Side-chain variants of a minibinder against ArsN2

The binder covered a mostly helical surface of ArsN2, an arsenic resistance N-acetyltransferase from Pseudomonadota. Proline, leucine, phenylalanine and glycine formed a nonpolar patch there, bordered by arginines, the target's N-terminal strand and its C-terminal tail. Every structure and outcome below came from computation, not from measurement.

Target sequence: MIELYLHPIPGSDPGLRTALMAANLPVDDLEEEGRQFFAFNSHGKVVGYGGMEQSGQHTLLRSLVVLPEYQGRGIGSRLPPLMFGHGYRFAMRSVFLLTETAVPFFERLGFRCIERSEAPAEILNTRQASSLCPSSATLMKLVLPEHST

Starting binder, 66 residues: SEEAEVDYLVAFWEVFKVPLSDEEVAQFVINDIKSKYGDEFFDANYDKYMRVLNEVLKRVREKRKQ

Computed backbone of the complex, before any changes:
């Protein structure tokens, strides 16, 4: 099993931008406030990237990519749990995402599809939900346990 | 409390349907504690948080056998 190590990166990271462009994912807002991005490494090599965007009391999971040579190895499903360890300072209780092609993947991680009428206004008003993602993208939600300490 | 911290971390791990390795669980636990309290507080309470981590790993290993 490939051991993954997560570390924070700035939105200006060139590897992040290159990987997102190759995956046809948005790159125009990476340096805006409220965004946190991570690189995932194995044996000194980057294998993927992921990001979180805070909007109010809600978190948008975004910019999740496994580099092509590492796809098909069960890496993608391990990226969100590792990122969510950085979630406390965002008061993370619900995580949302938009996807066109990966609904079954995120369902296996515990996300469920929701209608946009079910989403908080703070999520609907993000650049991802309002303009950067196609209106055909599916909105999904995951509820996390409350932190009692 | 130490037990409440363990309960939360195990419940969080159980949300995901995909197993993490022991090292990945450790990264999640350590990052969560540091994100909440900061590095200095983590270092000052290292023995406590190593006990928390070890108990989380014990429970995760037992659940993997199910």
């Amino acid at each position: 099993m490939i051991e993954l190590y997560l570390h924070p990166i700035p939105g200006s990271d060139p590897g992040l931008r290159t990987a997102l462009m190759a995956a046809n994912l948005p790159v125009d807002d990476l340096e805006e406030e409220g965004r946190q991005f991570f690189a995932f490494n194995s044996h000194g090599k980057v294998v993927g990237y992921g990001g979180m965007e805070q909007s109010g009391q809600h978190t948008l999971l975004r910019s999740l990519v496994v580099l092509p040579e590492y796809q098909g190895r069960g890496i993608g499903s391990r990226l969100p749990p590792l990122m969510f360890g950085h979630g406390y300072r965002f008061a993370m209780r619900s995580v949302f995402l938009l996807t066109e092609t990966a609904v079954p993947f995120f369902e296996r991680l515990g996300f469920r599809c929701i209608e946009r009428s079910e989403a908080p206004a703070e999520i609907l008003n993000t650049r991802q939900a309002s303009s950067l993602c196609p209106s055909s993208a599916t909105l999904m939600k995951l509820v996390l346990p409350e932190h009692s300490t | 409390s130490e037990e409440a911290e363990v309960d939360y971390l195990v419940a969080f791990w159980e949300v995901f349907k995909v197993p993490l390795s022991d090292e990945e669980v450790a990264q999640f636990v350590i990052n969560d504690i540091k994100s909440k309290y900061g590095d200095e507080f983590f270092d000052a309470n290292y023995d406590k948080y190593m006990r928390v981590l070890n108990e989380v790993l014990k429970r995760v290993r037992e659940k993997r056998k199910q």

The binder met this surface with its first helix, its second helix and the loop between them. Each candidate was built from the parent sequence, meaning the best design up to that point, and was compared with it.

The first candidate, E24K/Q27R, appeared to leave predicted affinity for the target far lower. In the binder's second helix, Glu24 had formed a salt bridge with target Arg78, while Gln27 had hydrogen bonded to the backbone of target Leu4 and Leu6. The variant could not be placed reliably, so its contacts were unknown. Positive charge near Arg78 and loss of the glutamine amide were both possible causes.

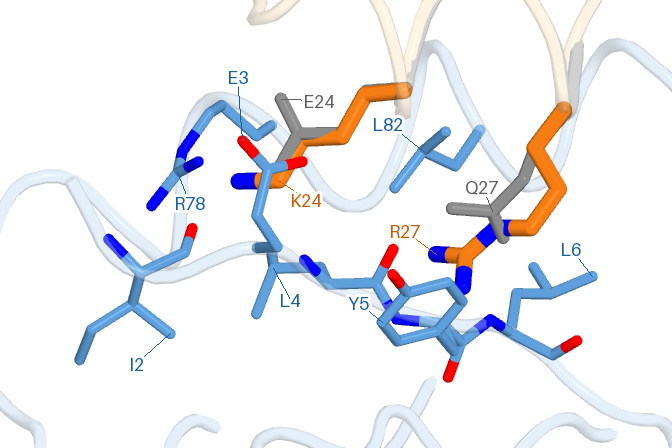
E24K/Q27R laid onto the parent's pose, with old side chains gray, new ones orange and target residues, including Leu4, Leu6 and Arg78, blue. Only one of the repeated predictions is pictured each time, with dashes for its possible hydrogen bonds; the text goes by what most predictions agree on, which may be fewer bonds.

Once E24D was introduced, the design became a tighter binder in the prediction. Asp24 kept the salt bridge to target Arg78 but gave up the glutamate's hydrogen bond to target Leu4 and its packing against Arg78 and Leu82. Binder Trp13 now reached target Pro81, and binder Gln27 reached Leu82. The shorter acid may have let its neighbours settle closer while preserving the charge pair. E24D was carried forward.

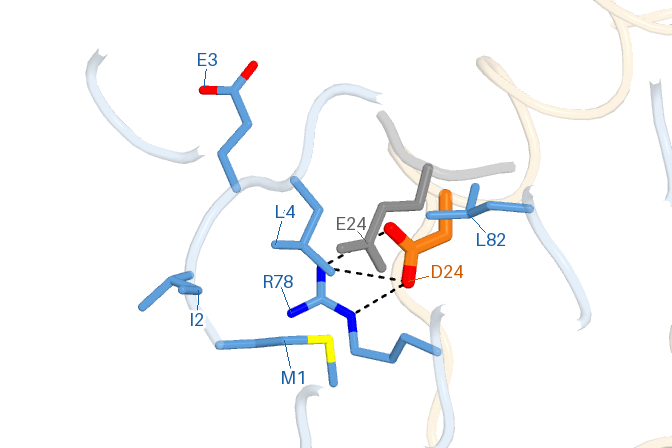
E24D beside target Leu4, Arg78 and Leu82.

With S21A/Q27I swapped in, the binder ended up weaker in predicted binding. In the loop, Ala21 rested against target Met1, which the serine had only grazed. Ile27 still touched target Leu82 but had no amide for the backbone of Leu4 and Leu6. Losing those hydrogen bonds seemed the likelier cost, although the mutations were not separated.

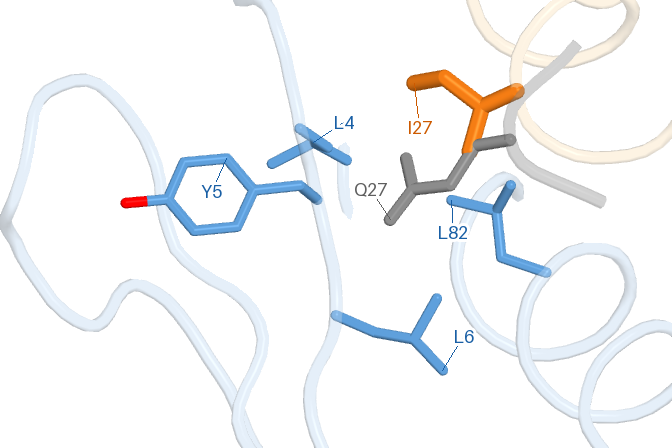
Q27I beside target Leu4, Tyr5, Leu6 and Leu82.

With V18F/Q27F in place, the binder was expected to bind the target far worse. Loop residue Val18 had lain against target Ser77 and Leu109, and Gln27 had held the target's N-terminal backbone. No trustworthy arrangement emerged for the variant. Either ring might have been too bulky, and phenylalanine could not have replaced the glutamine's hydrogen bonds.

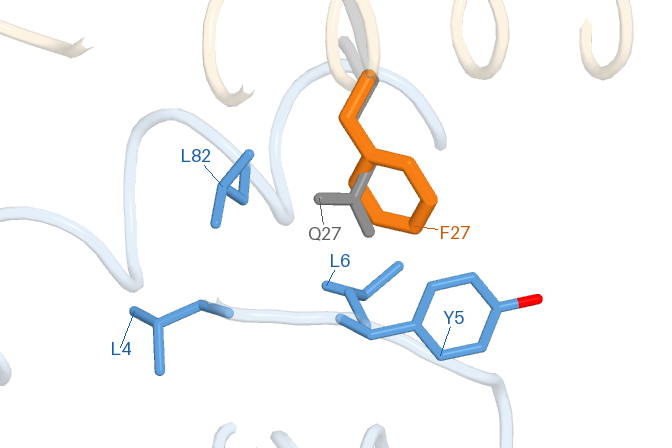
Q27F laid onto the parent's pose, near target Leu4, Tyr5, Leu6 and Leu82.

According to the prediction, F28I made the binder better at holding the target. From the second helix, Phe28 had leaned on target Phe84 and Gly85, whereas Ile28 sat against Pro81 and Leu82, a turn earlier on the same target helix. Binder Phe12 picked up Gly85, and binder Trp13 left Pro81. The compact, branched side chain apparently fitted this ridge better than a flat ring. F28I joined E24D in the parent sequence.

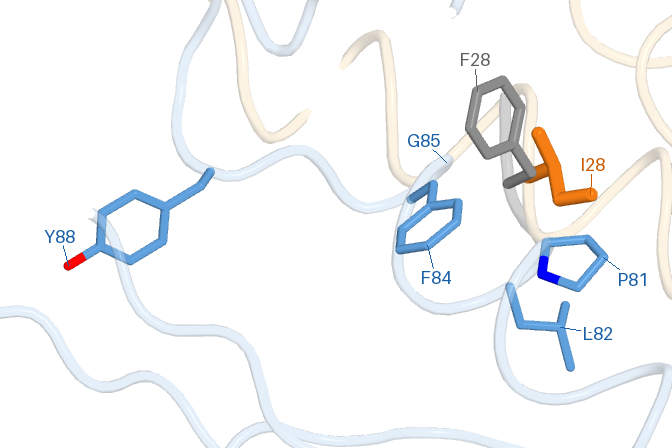
F28I with target Pro81, Leu82, Phe84 and Gly85.

F12W seemed to leave computed affinity lower. In the first helix, Phe12 had contacted target Phe84, Gly85 and Leu144. Tryptophan kept Phe84 but exchanged the others for target Pro81 and Pro145. The larger indole probably could not sit where the phenyl ring had, despite their shared aromatic character.

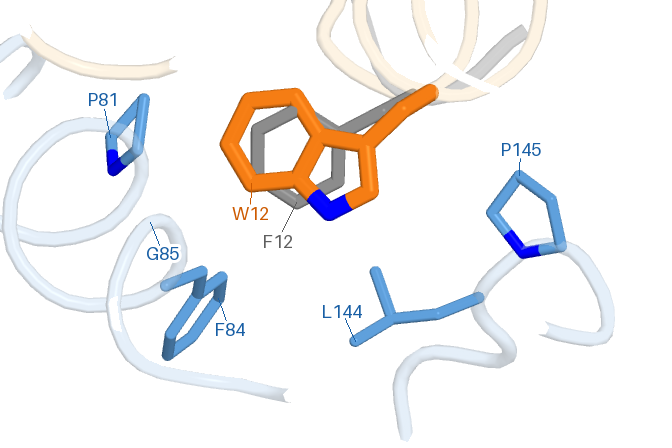
F12W among target Pro81, Phe84, Gly85, Leu144 and Pro145.

Once L20F/K36Y was introduced, modelled binding became much weaker. Loop residue Leu20 had touched target Arg78 and Pro81, and phenylalanine kept only Pro81. In the second helix, position 36 moved from target His147 to Arg89 and Phe90. Binder Glu5 gained a salt bridge to Arg89, and binder Tyr8 left target Pro145 for Tyr88 and Arg89. This suggested a shift away from the target's tail, though neither mutation could be blamed alone.

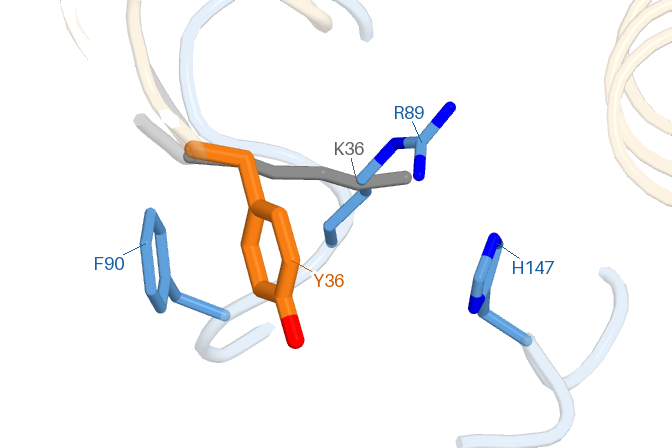
K36Y with target Arg89, Phe90 and His147.

Swapping in Y8R/E23N gave a binder predicted to be stronger. In the first helix, Tyr8 had lain along target Pro145, Glu146 and His147, while Arg8 concentrated on His147 and hydrogen bonded to it. In the second helix, Glu23 had made no lasting contact, and Asn23 only brushed target Leu4 and Tyr5. Binder Ser35 also gained packing against target His86. The new hydrogen bond or the removal of an acid near target Glu3 could have helped. Both mutations entered the parent sequence.

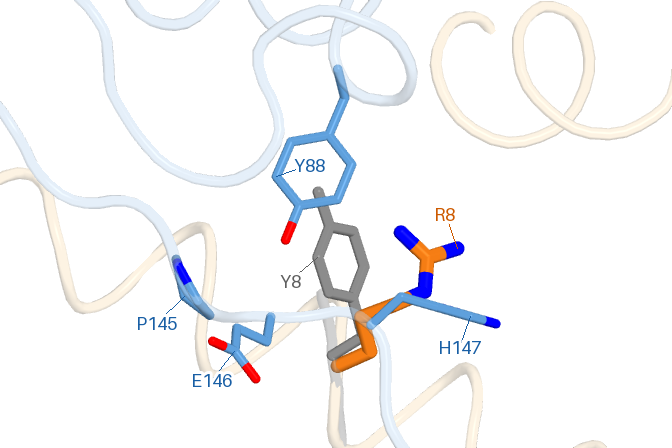
Y8R with target Tyr88, Pro145, Glu146 and His147.

With R8Y/D32G in place, the candidate was expected to bind about as well as the parent sequence, which was retained. Tyr8 kept a hydrogen bond to target His147 and spread over Tyr88, Pro145 and Glu146 as well. In the second helix, Asp32 had made a backbone hydrogen bond with target Gly85 and rested on Tyr88, but glycine hardly met either. A gain at position 8 may have offset a loss at 32.

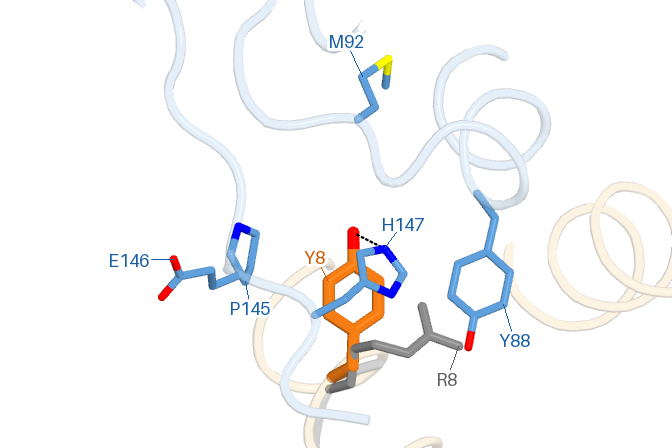
R8Y near target Tyr88, Pro145, Glu146 and His147.

According to the prediction, L9F made the binder worse at holding the target. Neither leucine nor phenylalanine at this first-helix position had a persistent target contact. Binder Ser35 lost its packing against target His86, but no direct contact explained the result.

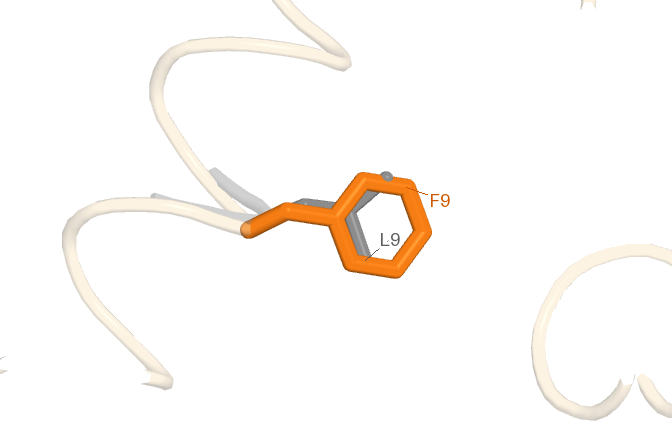
L9F, with no target residue close enough to be drawn.

R8Y/L9F appeared to leave predicted affinity about where it was, and the parent sequence stayed. Tyr8 traded the arginine's hydrogen bond for broader packing along target Pro145, Glu146 and His147, while Phe9 just skimmed target Arg89. Since L9F alone had been worse, tyrosine seemed to compensate for it. This also cautioned against crediting Arg8 for the earlier gain from Y8R/E23N.

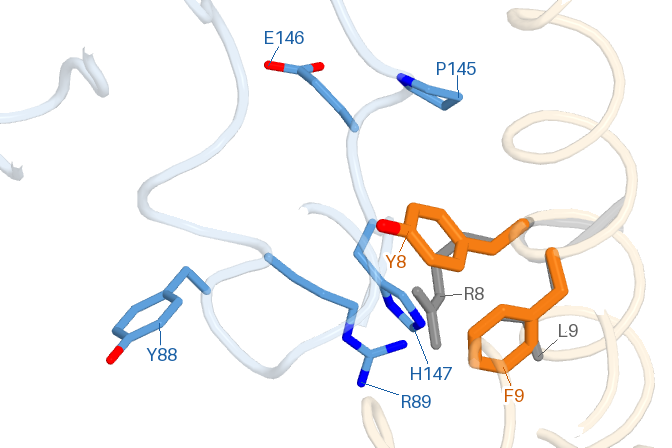
R8Y/L9F with target Arg89, Pro145, Glu146 and His147.

Once K17E was introduced, the design became a far weaker binder by computation. Both lysine and glutamate at this loop position made only glancing contact with target Arg108. An acid near an arginine might have looked attractive, and the contacts did not account for the large drop.

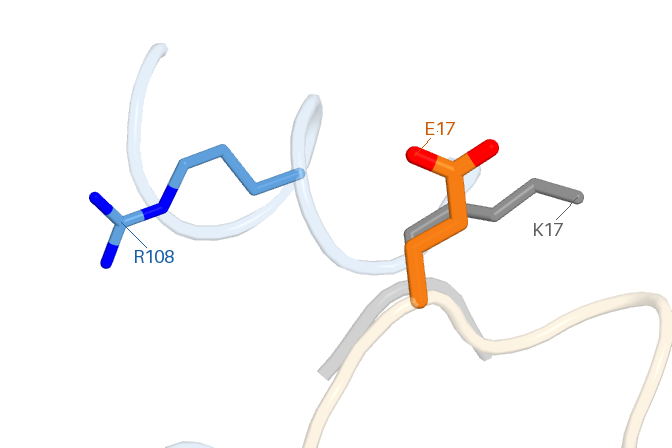
K17E beside target Arg108.

With I28L swapped in, predicted binding ended up much weaker. Ile28 had nestled against target Pro81 and Leu82, whereas leucine scarcely reached Pro81 and Gly85. Binder Ser35 also lost its packing against target His86. Because the two isomers differ only in where they branch, the result pointed to shape, with a branch next to the backbone apparently filling this spot best.

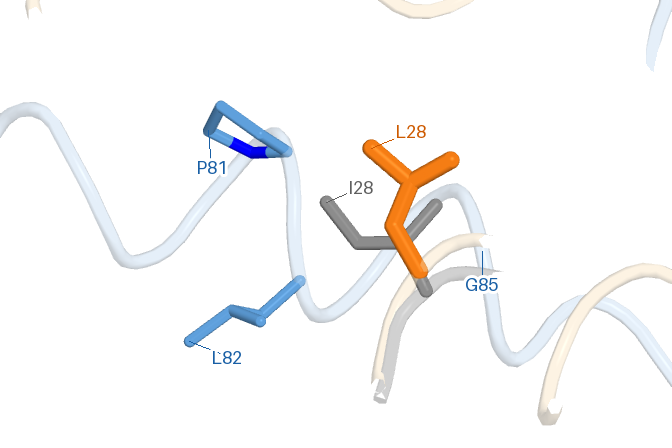
I28L with target Pro81, Leu82 and Gly85.

With L20V in place, the binder was modelled as binding far worse. The shorter valine lost the leucine's hold on target Arg78 and Pro81 and merely grazed Met1. Some new packing appeared elsewhere, but binder Gln27, Ile28 and Asn31 lost packing against target Leu82, Pro81 and His86, respectively. The reach of Leu20 may therefore have helped seat the second helix as well as the loop.

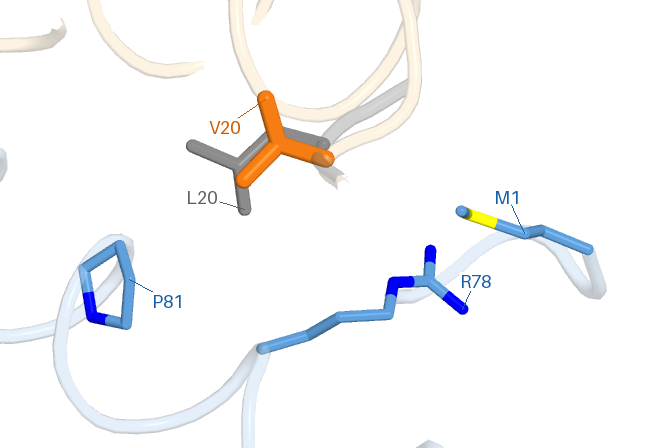
L20V with target Met1, Arg78 and Pro81.

According to the prediction, R8H/S21P made the binder much worse at holding the target. His8 stayed against target His147 but hydrogen bonded to the backbone of Glu146 instead. Pro21 pressed on target Met1 and Arg78, which serine had only brushed, while binder Val18 lost target Ser77 and Leu109. Proline's restricted backbone may have reshaped the loop, although its effect was not isolated.

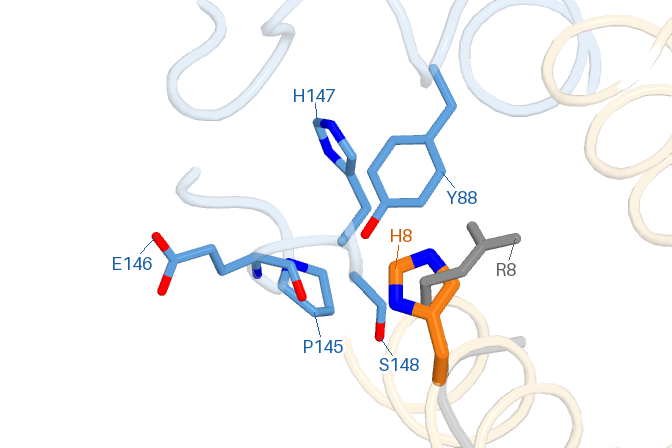
R8H with target Pro145, Glu146, His147 and Ser148.

F12W/Q27M seemed to leave computed affinity far lower. Trp12 again gave up target Leu144, lying across Pro81, Phe84, Gly85 and Pro145. Met27 preserved the packing against target Tyr5 and Leu82 but lost the hydrogen bonds to Leu4 and Leu6, and binder Ser35 let go of target His86. F12W had already been unfavorable in an earlier parent, and removing the amide plausibly added to the cost.

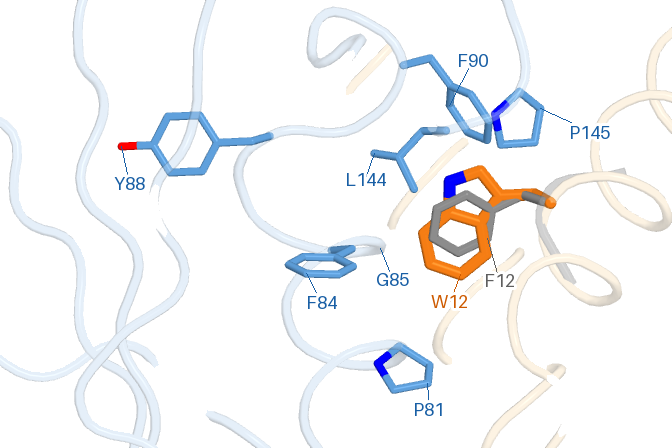
F12W near target Pro81, Phe84, Gly85, Leu144 and Pro145.

Once N23W was introduced, predicted binding became far weaker. Where asparagine had hardly touched the target, Trp23 lay against target Glu3 and Tyr5 and hydrogen bonded to the backbone of Leu4. Binder Gln27 lost its contact with Tyr5. The indole may have intruded on the glutamine's site, so that its added contacts brought no net benefit.

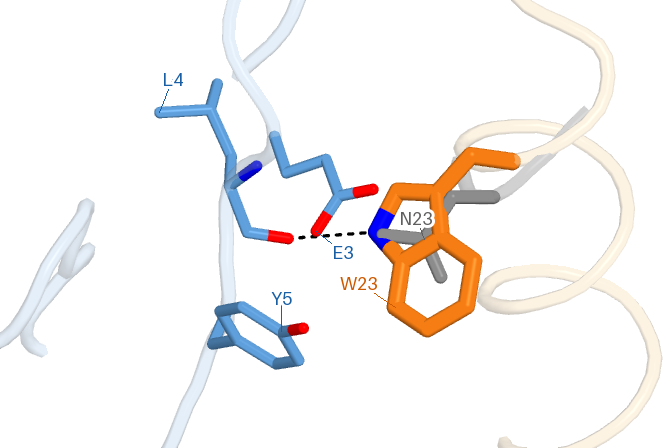
N23W with target Glu3, Leu4 and Tyr5.

The best design overall carried Y8R/E23N/E24D/F28I. It was predicted to bind far better than the starting binder, and its interface was modelled with confidence.

Final binder sequence: SEEAEVDRLVAFWEVFKVPLSDNDVAQIVINDIKSKYGDEFFDANYDKYMRVLNEVLKRVREKRKQ

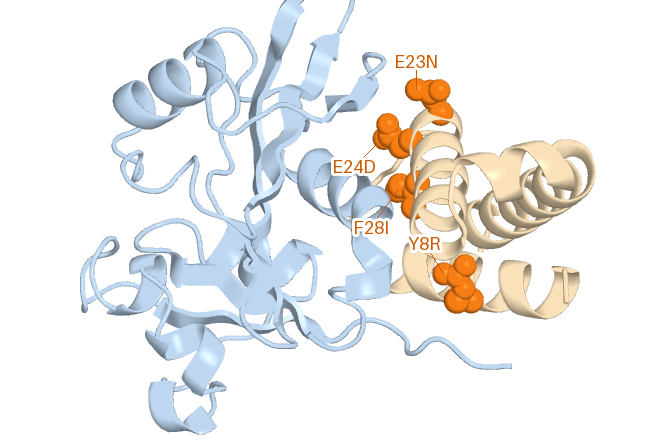
The whole final complex, with the target pale blue, the binder pale orange and the side chains that differ from the start as orange spheres.

The predictions favored a closely fitted nonpolar centre on this target. Binder Phe12, Val15 and Phe16 together covered target Pro81, Phe84, Leu142, Leu144 and Pro145, while binder Val18 sat by target Ser77, Arg108 and Leu109. Phenylalanine was preferred to tryptophan at binder position 12, and leucine to valine at 20, against target Arg78 and Pro81. At position 28, isoleucine on target Pro81 and Leu82 outperformed both phenylalanine and leucine.

Around that centre, the predictions favored a short acid at binder position 24 for target Arg78 and glutamine at 27 for the backbone of target Leu4 and Leu6. Every replacement of that glutamine fared worse, though each came with a second mutation. Binder Asn31, Asp32 and Ser35 supplied hydrogen bonds around target Gly85 and His86, and either arginine or tyrosine served at position 8 beside target His147. The changes to avoid were tryptophan at 23, glutamate at 17, phenylalanine at 9 on its own, and the pairs that put positive charge at 24 and 27 or a new phenylalanine or proline in the loop.